# Changing a minibinder against a DNA-binding response regulator

The target is a DNA-binding response regulator from Hyphomicrobiales.

Target sequence: MRVLIVDDHPMVIAGCRGMLSGQSDIEVLEARDADAALEAHASAQPDVIVLDINLPGLSGFELLRRMLKRKPDTKAIVFTMNDDPVFAARSIEHGAKGYLAKSEDPAQFVKAVRMVAAGERYLSNQVAQKLAFFDQKHGANPLDGLSGRELEILRLLAEGKGMAEIAHIMRVSYKTVANSCSLLKRKLAARSRADLIRIAVENKLAKELV

Starting binder: MKLTKEQKKELETLRQMFKSFLERNGVELPEGVDPEDMTPEEMLEFLKEHGVNASMFEYFYENFMAEVKQ

Backbone model:
């Protein structure tokens, strides 16, 4: 079985190889950006793709969409820093077969790869419960119209990050962040950056469904 | 120790992971302790001392430290 790891952090790629090293039937491929990932997807035809949504340049959600358009049976696991149900819901909407936070147990990583390769879906129990409650609000979530990049920028704004800092974290130009903020204001009917932050905080608070 | 630009980005990612592990496990840092001032070793030691399952953090930590040693 071939597993493609898509992440721009060498330590994450090496960590994923380490977690899979006991699996003699798994060949690990790697890509550090979206272009390399698209090339490897076409040429090597991996059985499973482990994808970080915070890639430089092209959003991981857009990358997944392009892979699925080319090959509809593409099996992808989103492997990300975020355990927020909004990102999990968005990943499923973009056709991901699994969602795994980088803060989870390494045993869950191998399990997720095996389950998705077998045609099953992988979600942790915590994420699945949060997602079930979150998904009941059809059409009421103001974040439904946002791209993966826009959603991540909004989250970083809500954490109090400035646009220059966001550009650095996401490895995109300041102009890209500024354009995304303008688009966010239009999509969310926000009058200002303060309105964007308020909307983001309200939706994060609305995700506490216990 | 001197870090490359790429290693500085990885350190920031590792710090974000540390914060995520704290939040997930309901662990707070002592008053006056800033994650921005902690070394990767201090982060790992803190997670272990507080009974947090740091196995995945440790995978990334070890690979980061191996890169820095080069």
């Amino acid at each position: 079985m071939r597993v493609l790891i898509v992440d721009d952090h060498p330590m994450v790629i090496a960590g994923c190889r380490g977690m899979l090293s006991g699996q003699s039937d798994i060949e690990v491929l790697e890509a550090r950006d979206a272009d390399a990932a698209l090339e490897a997807h076409a040429s090597a035809q991996p059985d499973v793709i482990v994808l970080d949504i915070n890639l430089p340049g092209l959003s991981g959600f857009e990358l997944l969409r392009r892979m699925l358009k080319r090959k509809p049976d593409t099996k992808a696991i989103v492997f990300t820093m975020n355990d927020d149900p909004v990102f999990a819901a968005r990943s499923i909407e973009h056709g991901a077969k699994g969602y795994l936070a980088k803060s989870e147990d390494p045993a869950q990583f191998v399990k997720a790869v095996r389950m998705v390769a077998a045609g099953e879906r992988y979600l942790s129990n915590q994420v699945a419960q949060k997602l079930a409650f979150f998904d009941q609000k059809h059409g009421a979530n103001p974040l439904d119209g946002l791209s993966g990049r826009e959603l991540e920028i909004l989250r970083l704004l809500a954490e109090g990050k400035g646009m220059a800092e966001i550009a650095h974290i996401m490895r995109v130009s300041y102009k890209t962040v500024a354009n995304s903020c303008s688009l966010l204001k239009r999509k969310l009917a926000a009058r200002s950056r303060a309105d964007l932050i308020r909307i983001a905080v309200e939706n994060k608070l609305a995700k506490e469904l216990v | 120790m001197k870090l490359t630009k790429e290693q500085k980005k990885e350190l920031e990612t590792l710090r974000q992971m540390f914060k995520s592990f704290l939040e997930r496990n309901g662990v707070e840092l002592p008053e006056g302790v800033d994650p921005e001032d902690m070394t990767p070793e201090e982060m790992l030691e803190f997670l272990k001392e507080h009974g947090v399952n740091a196995s995945m953090f440790e995978y990334f930590y070890e690979n980061f430290m191996a890169e820095v040693k080069q």

Every structure and outcome here comes from computer prediction, with nothing measured in a lab.

## Lys9 to His, Thr13 to His and Arg24 to Lys

What do these three changes in the binder do to its binding?

They enhance predicted binding, and the mutant becomes the baseline, the best design so far. In helix 1, His13 gives up threonine's hydrogen bond to target His9 but forms one to target Lys102 and reaches target Met81. That wider reach may help, though no change is isolated. Binder His9 only grazes the target, while Lys24 trades a salt bridge with target Asp83 for a hydrogen bond to target Ser103's backbone.

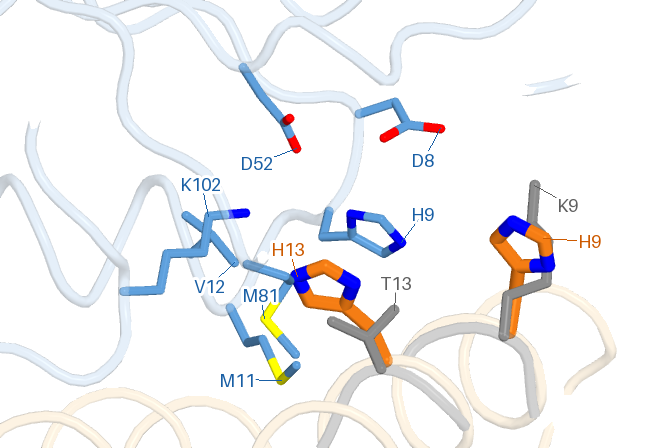
Thr13 to His and Lys9 to His, with old side chains gray, new ones orange, and target residues including His9, Met81 and Lys102 blue. The close-ups each come from a single predicted structure, whose polar contacts are dashed; only those that persist from model to model count as bonds in the text.

## Glu6 to Gly

Is binding worse or better with Glu6 to Gly?

Neither; it is predicted to be about the same, so the baseline stays. Helix 1 loses its salt bridge to target Arg32, which suggests that this pairing contributes little.

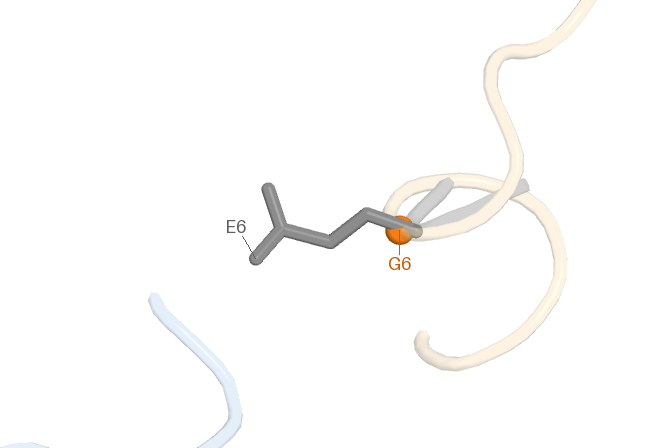
Glu6 to Gly, with the old binder overlaid on the new pose and no target residue near enough to draw.

## Glu6 to Lys, His9 to Phe, His13 to Pro and Ser55 to Lys

How would you characterise this mutant's binding?

As impaired, in the prediction. Lys55 in helix 3 gains a salt bridge to target Asp105, and Phe9 rests against target His9. However, Lys6 loses target Arg32, and Pro13 loses target Met81 and Lys102. Proline also tends to disrupt helices, making it a plausible cause.

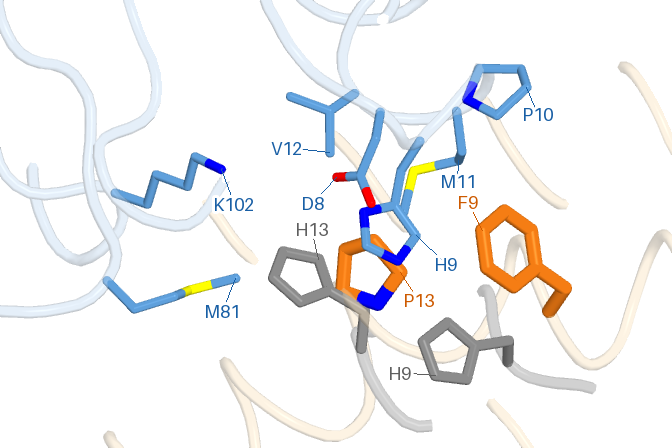
His13 to Pro and His9 to Phe, beside target His9, Met11, Met81 and Lys102.

## Glu6 to Met, Glu10 to Ile, Met17 to Phe and Phe64 to Ala

Should this mutant bind worse than the baseline?

Yes, it is predicted to bind far worse, and it cannot be placed reliably on the target. In the baseline, Glu10 hydrogen-bonds to target Met11's backbone, Phe64 covers that same residue, and Met17 lies against target Met81 and Lys102. Isoleucine's side chain cannot hydrogen-bond and alanine covers little, so several supports may fail together.

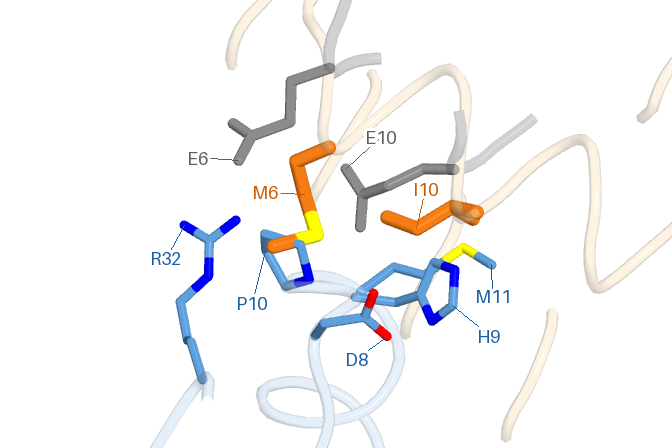
Glu10 to Ile and Glu6 to Met, overlaid on the earlier pose near target Pro10, Met11 and Arg32.

## Leu14 to Val

In which direction does Leu14 to Val shift affinity?

Downward; predicted affinity drops. Both side chains touch target Met11 from helix 1, so the contacts do not explain it. The shorter valine may fit less snugly, and it is less suited to helices.

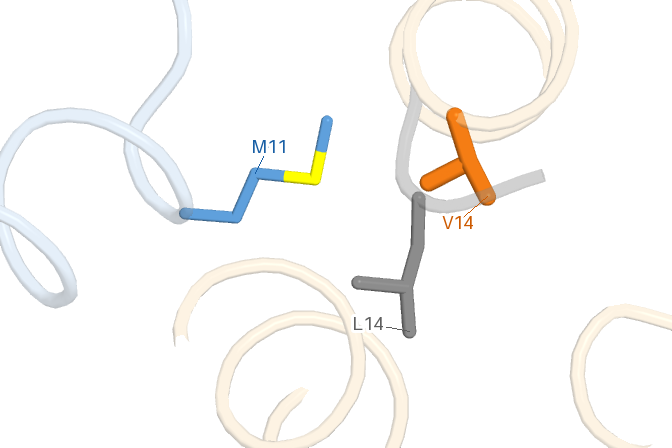
Leu14 to Val, next to target Met11.

## Lys24 to Arg

Does Lys24 to Arg push affinity up or down?

Neither way, the prediction suggests, and Lys24 stays. Arginine restores the salt bridge to target Asp83, keeps the hydrogen bond to target Gln126 and releases target Ser103. Since this reversal costs nothing evident, the earlier gain probably comes from one or both histidines.

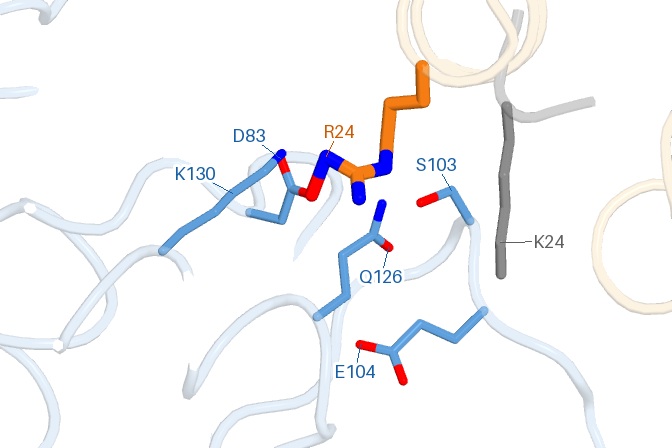
Lys24 to Arg, among target Asp83, Ser103 and Gln126.

## Leu14 to Glu, Ser20 to His, Ser55 to Asn and Glu67 to Lys

Can you explain what this set of changes does to binding?

It greatly impairs predicted binding, leaving no trustworthy arrangement of the two proteins. Before, Leu14 and Glu67 engage target Met11, Ser55 meets target Pro106, and Ser20 skims target Met81 and Ser103. Putting a charge at Leu14's nonpolar contact is a likely problem, though the other changes could contribute.

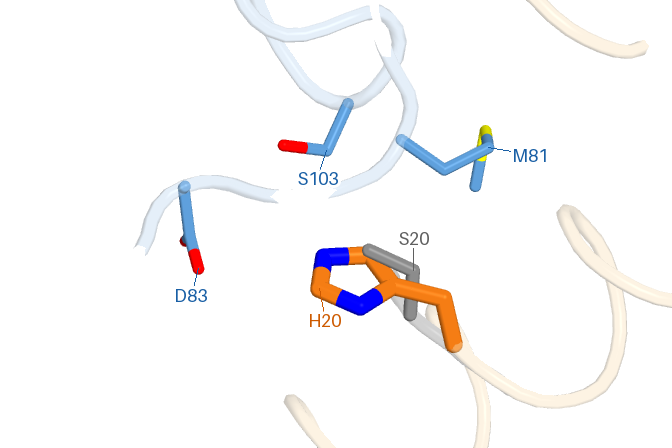
Ser20 to His, near target Met81, Asp83 and Ser103.

## Glu6 to Ser, Met56 to Leu and Phe60 to Ala

Is binding to the target worse or better with these changes?

Worse, as modelled, and the binder shifts position. In helix 3, Phe60 spans target Met11, Val12, Gly15, Met19, Phe79 and Lys102, of which alanine reaches only Met11. Leu56 covers part of that patch, apparently without making up for the ring. Ser6 also lets go of target Arg32.

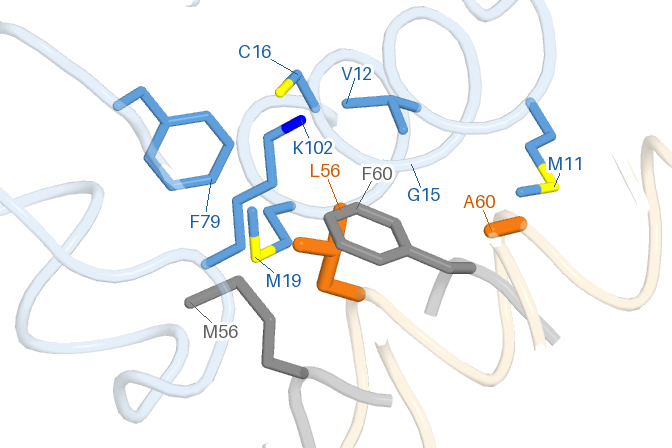
Met56 to Leu and Phe60 to Ala, facing target Met11, Gly15, Met19 and Phe79.

## Lys24 to Arg, Phe60 to Arg and Glu67 to Ala

What is the binding outcome of this combination?

Severely impaired binding is predicted, and the binder's placement becomes uncertain. Arg24 alone makes little difference, which points to the other changes. Arg60 would bring a charge into Phe60's largely nonpolar site, and Ala67 cannot keep glutamate's hydrogen bond to target Met11's backbone.

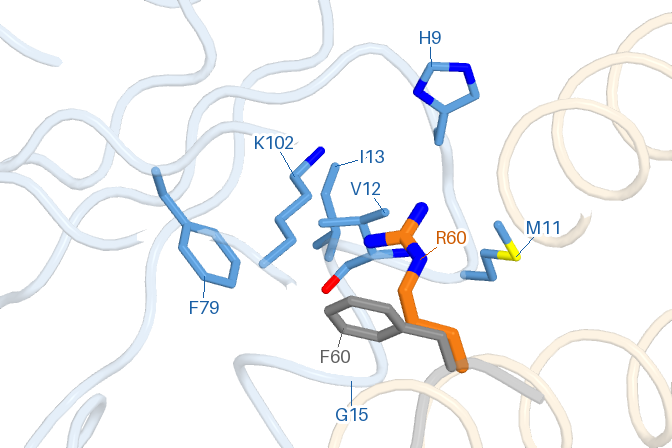
Phe60 to Arg, overlaid on the earlier pose by target Met11, Val12, Phe79 and Lys102.

## Gln16 to Leu, Met56 to Ile, Phe60 to Tyr and Asn63 to Tyr

In deciding what to keep, should we expect this mutant to bind worse than the baseline?

Yes, far worse by prediction. Ile56 and Tyr60 both lose target Phe79, although Tyr60 gains a hydrogen bond to target Lys102's backbone. Tyr63 adds target Pro10, and position 16 still only brushes target Met81. The new contacts seem not to compensate for disturbed nonpolar packing.

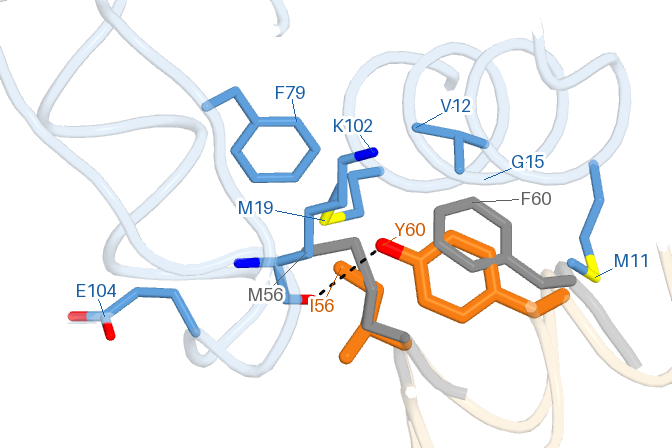
Phe60 to Tyr and Met56 to Ile near target Met19, Phe79 and Lys102, with the old binder overlaid on the new pose.

## Phe21 to Gln, Lys24 to Glu and Glu67 to Arg

Which way do these changes move affinity?

Neither way; computed affinity is about the same, and the baseline stands. Gln21 keeps phenylalanine's contact with target Ser103. Glu24 hydrogen-bonds to that serine but sits near the like charge of target Asp83. Arg67 trades a hydrogen bond for packing against target Pro10 and Met11. These positions may be tolerant, or the effects may cancel.

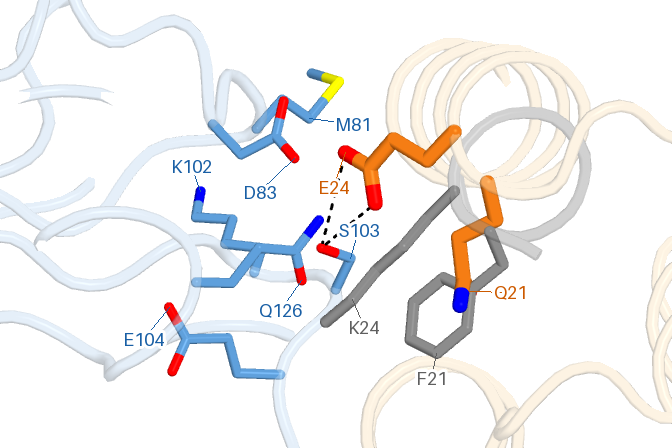
Lys24 to Glu and Phe21 to Gln, beside target Asp83, Ser103 and Gln126.

## Tyr59 to Ile

Would you say Tyr59 to Ile pushes affinity up or down?

Up, by a large predicted margin, and this becomes the baseline. Ile59 in helix 3 keeps target Met19 and Pro106 while contacting target Gly15 in place of Gly18. Glycine leaves the target's helix exposed, and a compact nonpolar side chain may settle there better than a long aromatic one.

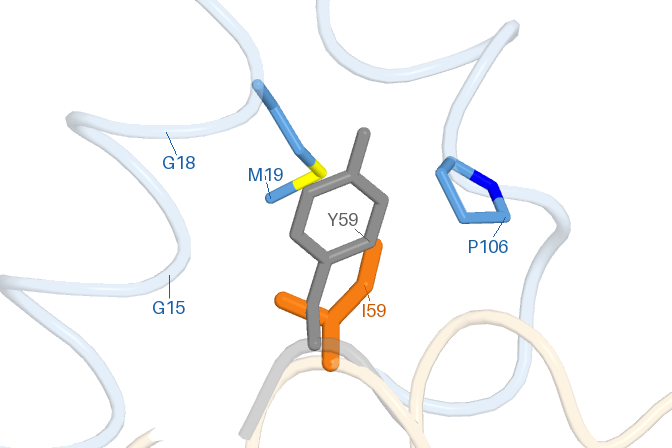
Tyr59 to Ile, against target Gly15, Gly18, Met19 and Pro106.

## Glu23 to Arg

What does Glu23 to Arg do to binding?

It leaves predicted binding essentially unchanged and is not kept. Neither residue at this helix 1 position makes a lasting contact with the target, probably why reversing the charge matters so little.

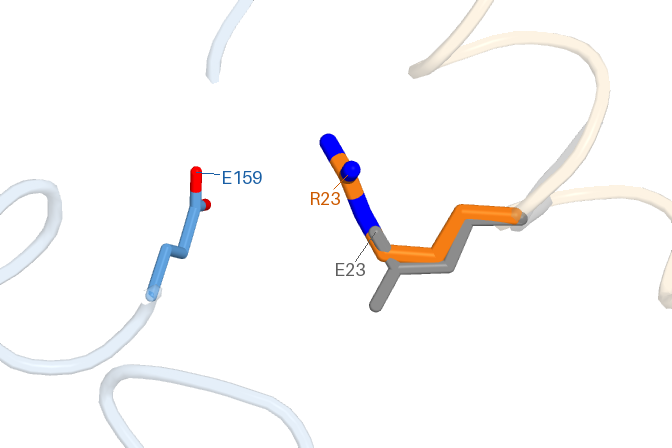
Glu23 to Arg and target Glu159, with the old binder overlaid on the new pose.

## Ser20 to Lys and Phe21 to Leu

Is binding worse or better with Ser20 to Lys and Phe21 to Leu?

Better, as predicted, and both join the baseline. Where serine only skims target Met81, the longer Lys20 lies against it and forms a salt bridge with target Asp83. Leu21 preserves the contact with target Ser103. The new charge pair is a reasonable explanation, though the two changes are not tested separately.

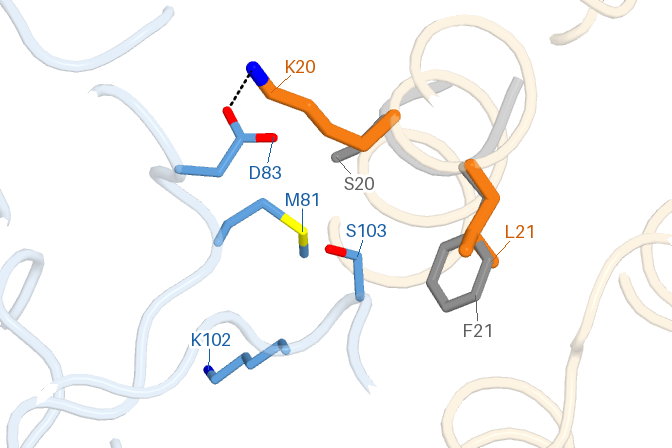
Ser20 to Lys and Phe21 to Leu, near target Met81, Asp83 and Ser103.

## Glu10 to Asp, Met17 to Leu, Asn63 to Pro and Lys69 to Asn

How is the outcome of these changes best described?

As improved predicted binding, so all four enter the baseline. Asp10 keeps the hydrogen bond to target Met11's backbone, and Leu17 keeps target Met81 while exchanging target Lys102 for Ser103. Pro63 retains only target Ala14, and position 69 stays out of contact. Binder His9 now rests on target Asp8, while Glu67 loses its hydrogen bond. The contacts give no clear reason, though the less flexible Asp10 and Leu17 may be easier to hold in place.

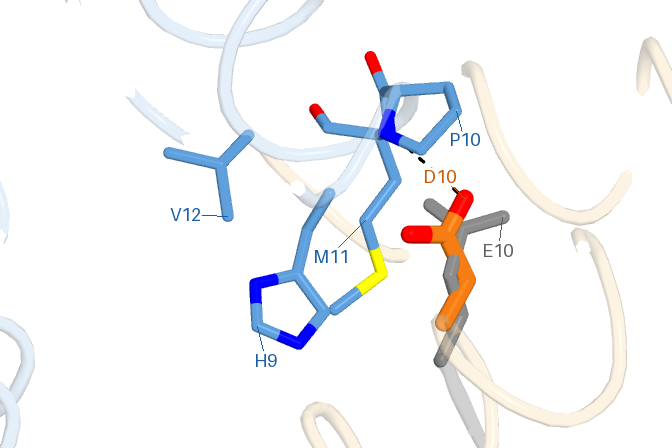
Glu10 to Asp, beside target His9, Pro10, Met11 and Val12.

## Glu6 to Met and Lys24 to Glu

Should the mutant with Glu6 to Met and Lys24 to Glu bind worse than the baseline?

No, about the same is expected, and the baseline stays. Met6 still touches target Pro10 but loses the salt bridge to target Arg32. Glu24 replaces lysine's backbone hydrogen bond with bonds to target Ser103 and Gln126, perhaps offsetting repulsion from target Asp83.

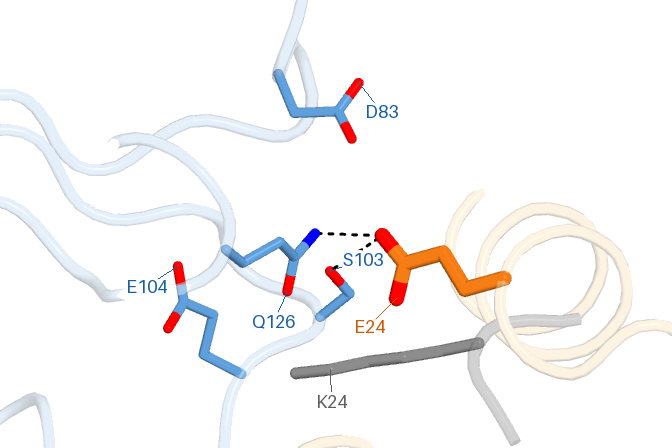
Lys24 to Glu, among target Asp83, Ser103 and Gln126.

## Gln16 to Ser and Asn53 to Asp

In which direction do Gln16 to Ser and Asn53 to Asp shift affinity?

In neither; predicted affinity holds about level, and the changes are not kept. Position 16 hardly meets target Met81 either way. In a binder loop, Asp53 replaces a hydrogen bond to target Asp105 with a nearby like charge, so that bond appears dispensable.

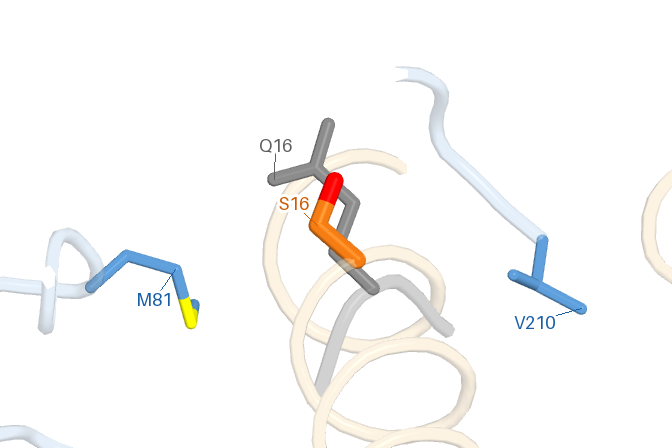
Gln16 to Ser, with target Met81 and Val210.

## Pro63 to Glu

In your view, does Pro63 to Glu raise or lower affinity?

Neither, going by the prediction, so Pro63 stays. Glutamate keeps target Ala14 and adds target Met11 without evident benefit. Proline itself therefore seems unnecessary at this point in helix 3.

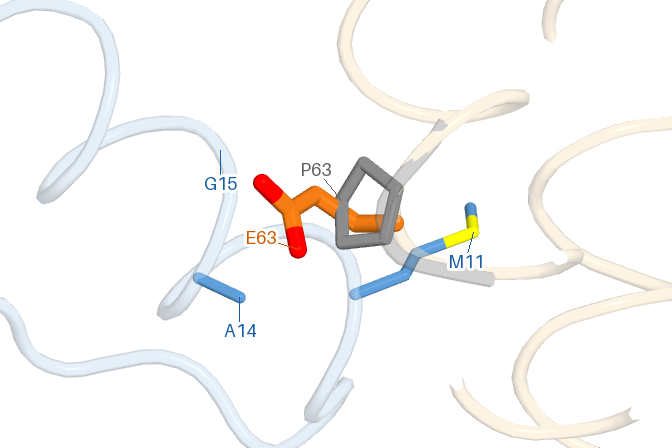
Pro63 to Glu, near target Met11, Ala14 and Gly15.

## The resulting design

Which design comes out best overall?

The last baseline, which is predicted to bind far better than the start and has a confidently modelled interface. It carries forward His9, Asp10, His13, Leu17, Lys20, Leu21, Lys24, Ile59, Pro63 and Asn69.

Final binder: MKLTKEQKHDLEHLRQLFKKLLEKNGVELPEGVDPEDMTPEEMLEFLKEHGVNASMFEIFYEPFMAEVNQ

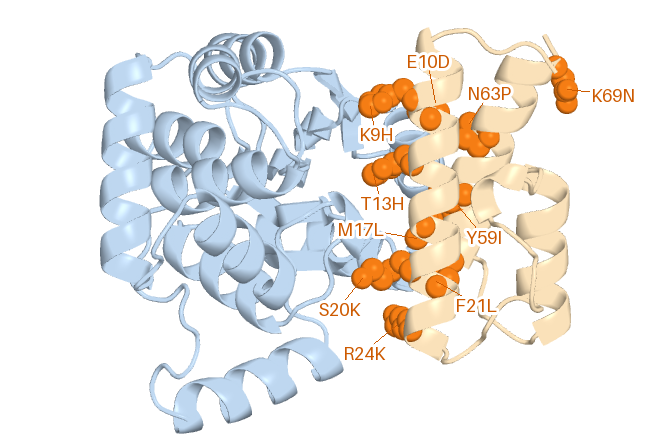
The whole final complex, with the target pale blue, the binder pale orange, and side chains that differ from the start as orange spheres.

## What does this target want from a binder?

The predictions favor closely fitted nonpolar side chains on binder helix 3. Met56, Ile59 and Phe60 together cover target Met11, Val12, Gly15, Met19, Phe79 and Pro106, and isoleucine in place of tyrosine at 59 is the clearest single gain. Leu14 and Phe64 also cover target Met11, with leucine preferred to valine at 14.

Along helix 1, the favored design has an acidic residue at 10 bonding to target Met11's backbone, histidine at 13 reaching target Lys102, leucines at 17 and 21 against target Ser103, and lysine at 20 pairing with target Asp83. These changes come in groups, so their individual worth is less certain. Binder positions 6, 16, 23, 24, 53 and 63 appear more tolerant.

The predictions argue against shrinking Phe60 or making it more polar, placing a charge at binder position 14 or 60, and putting proline at 13, although each of these warnings rests on mutants with several changes.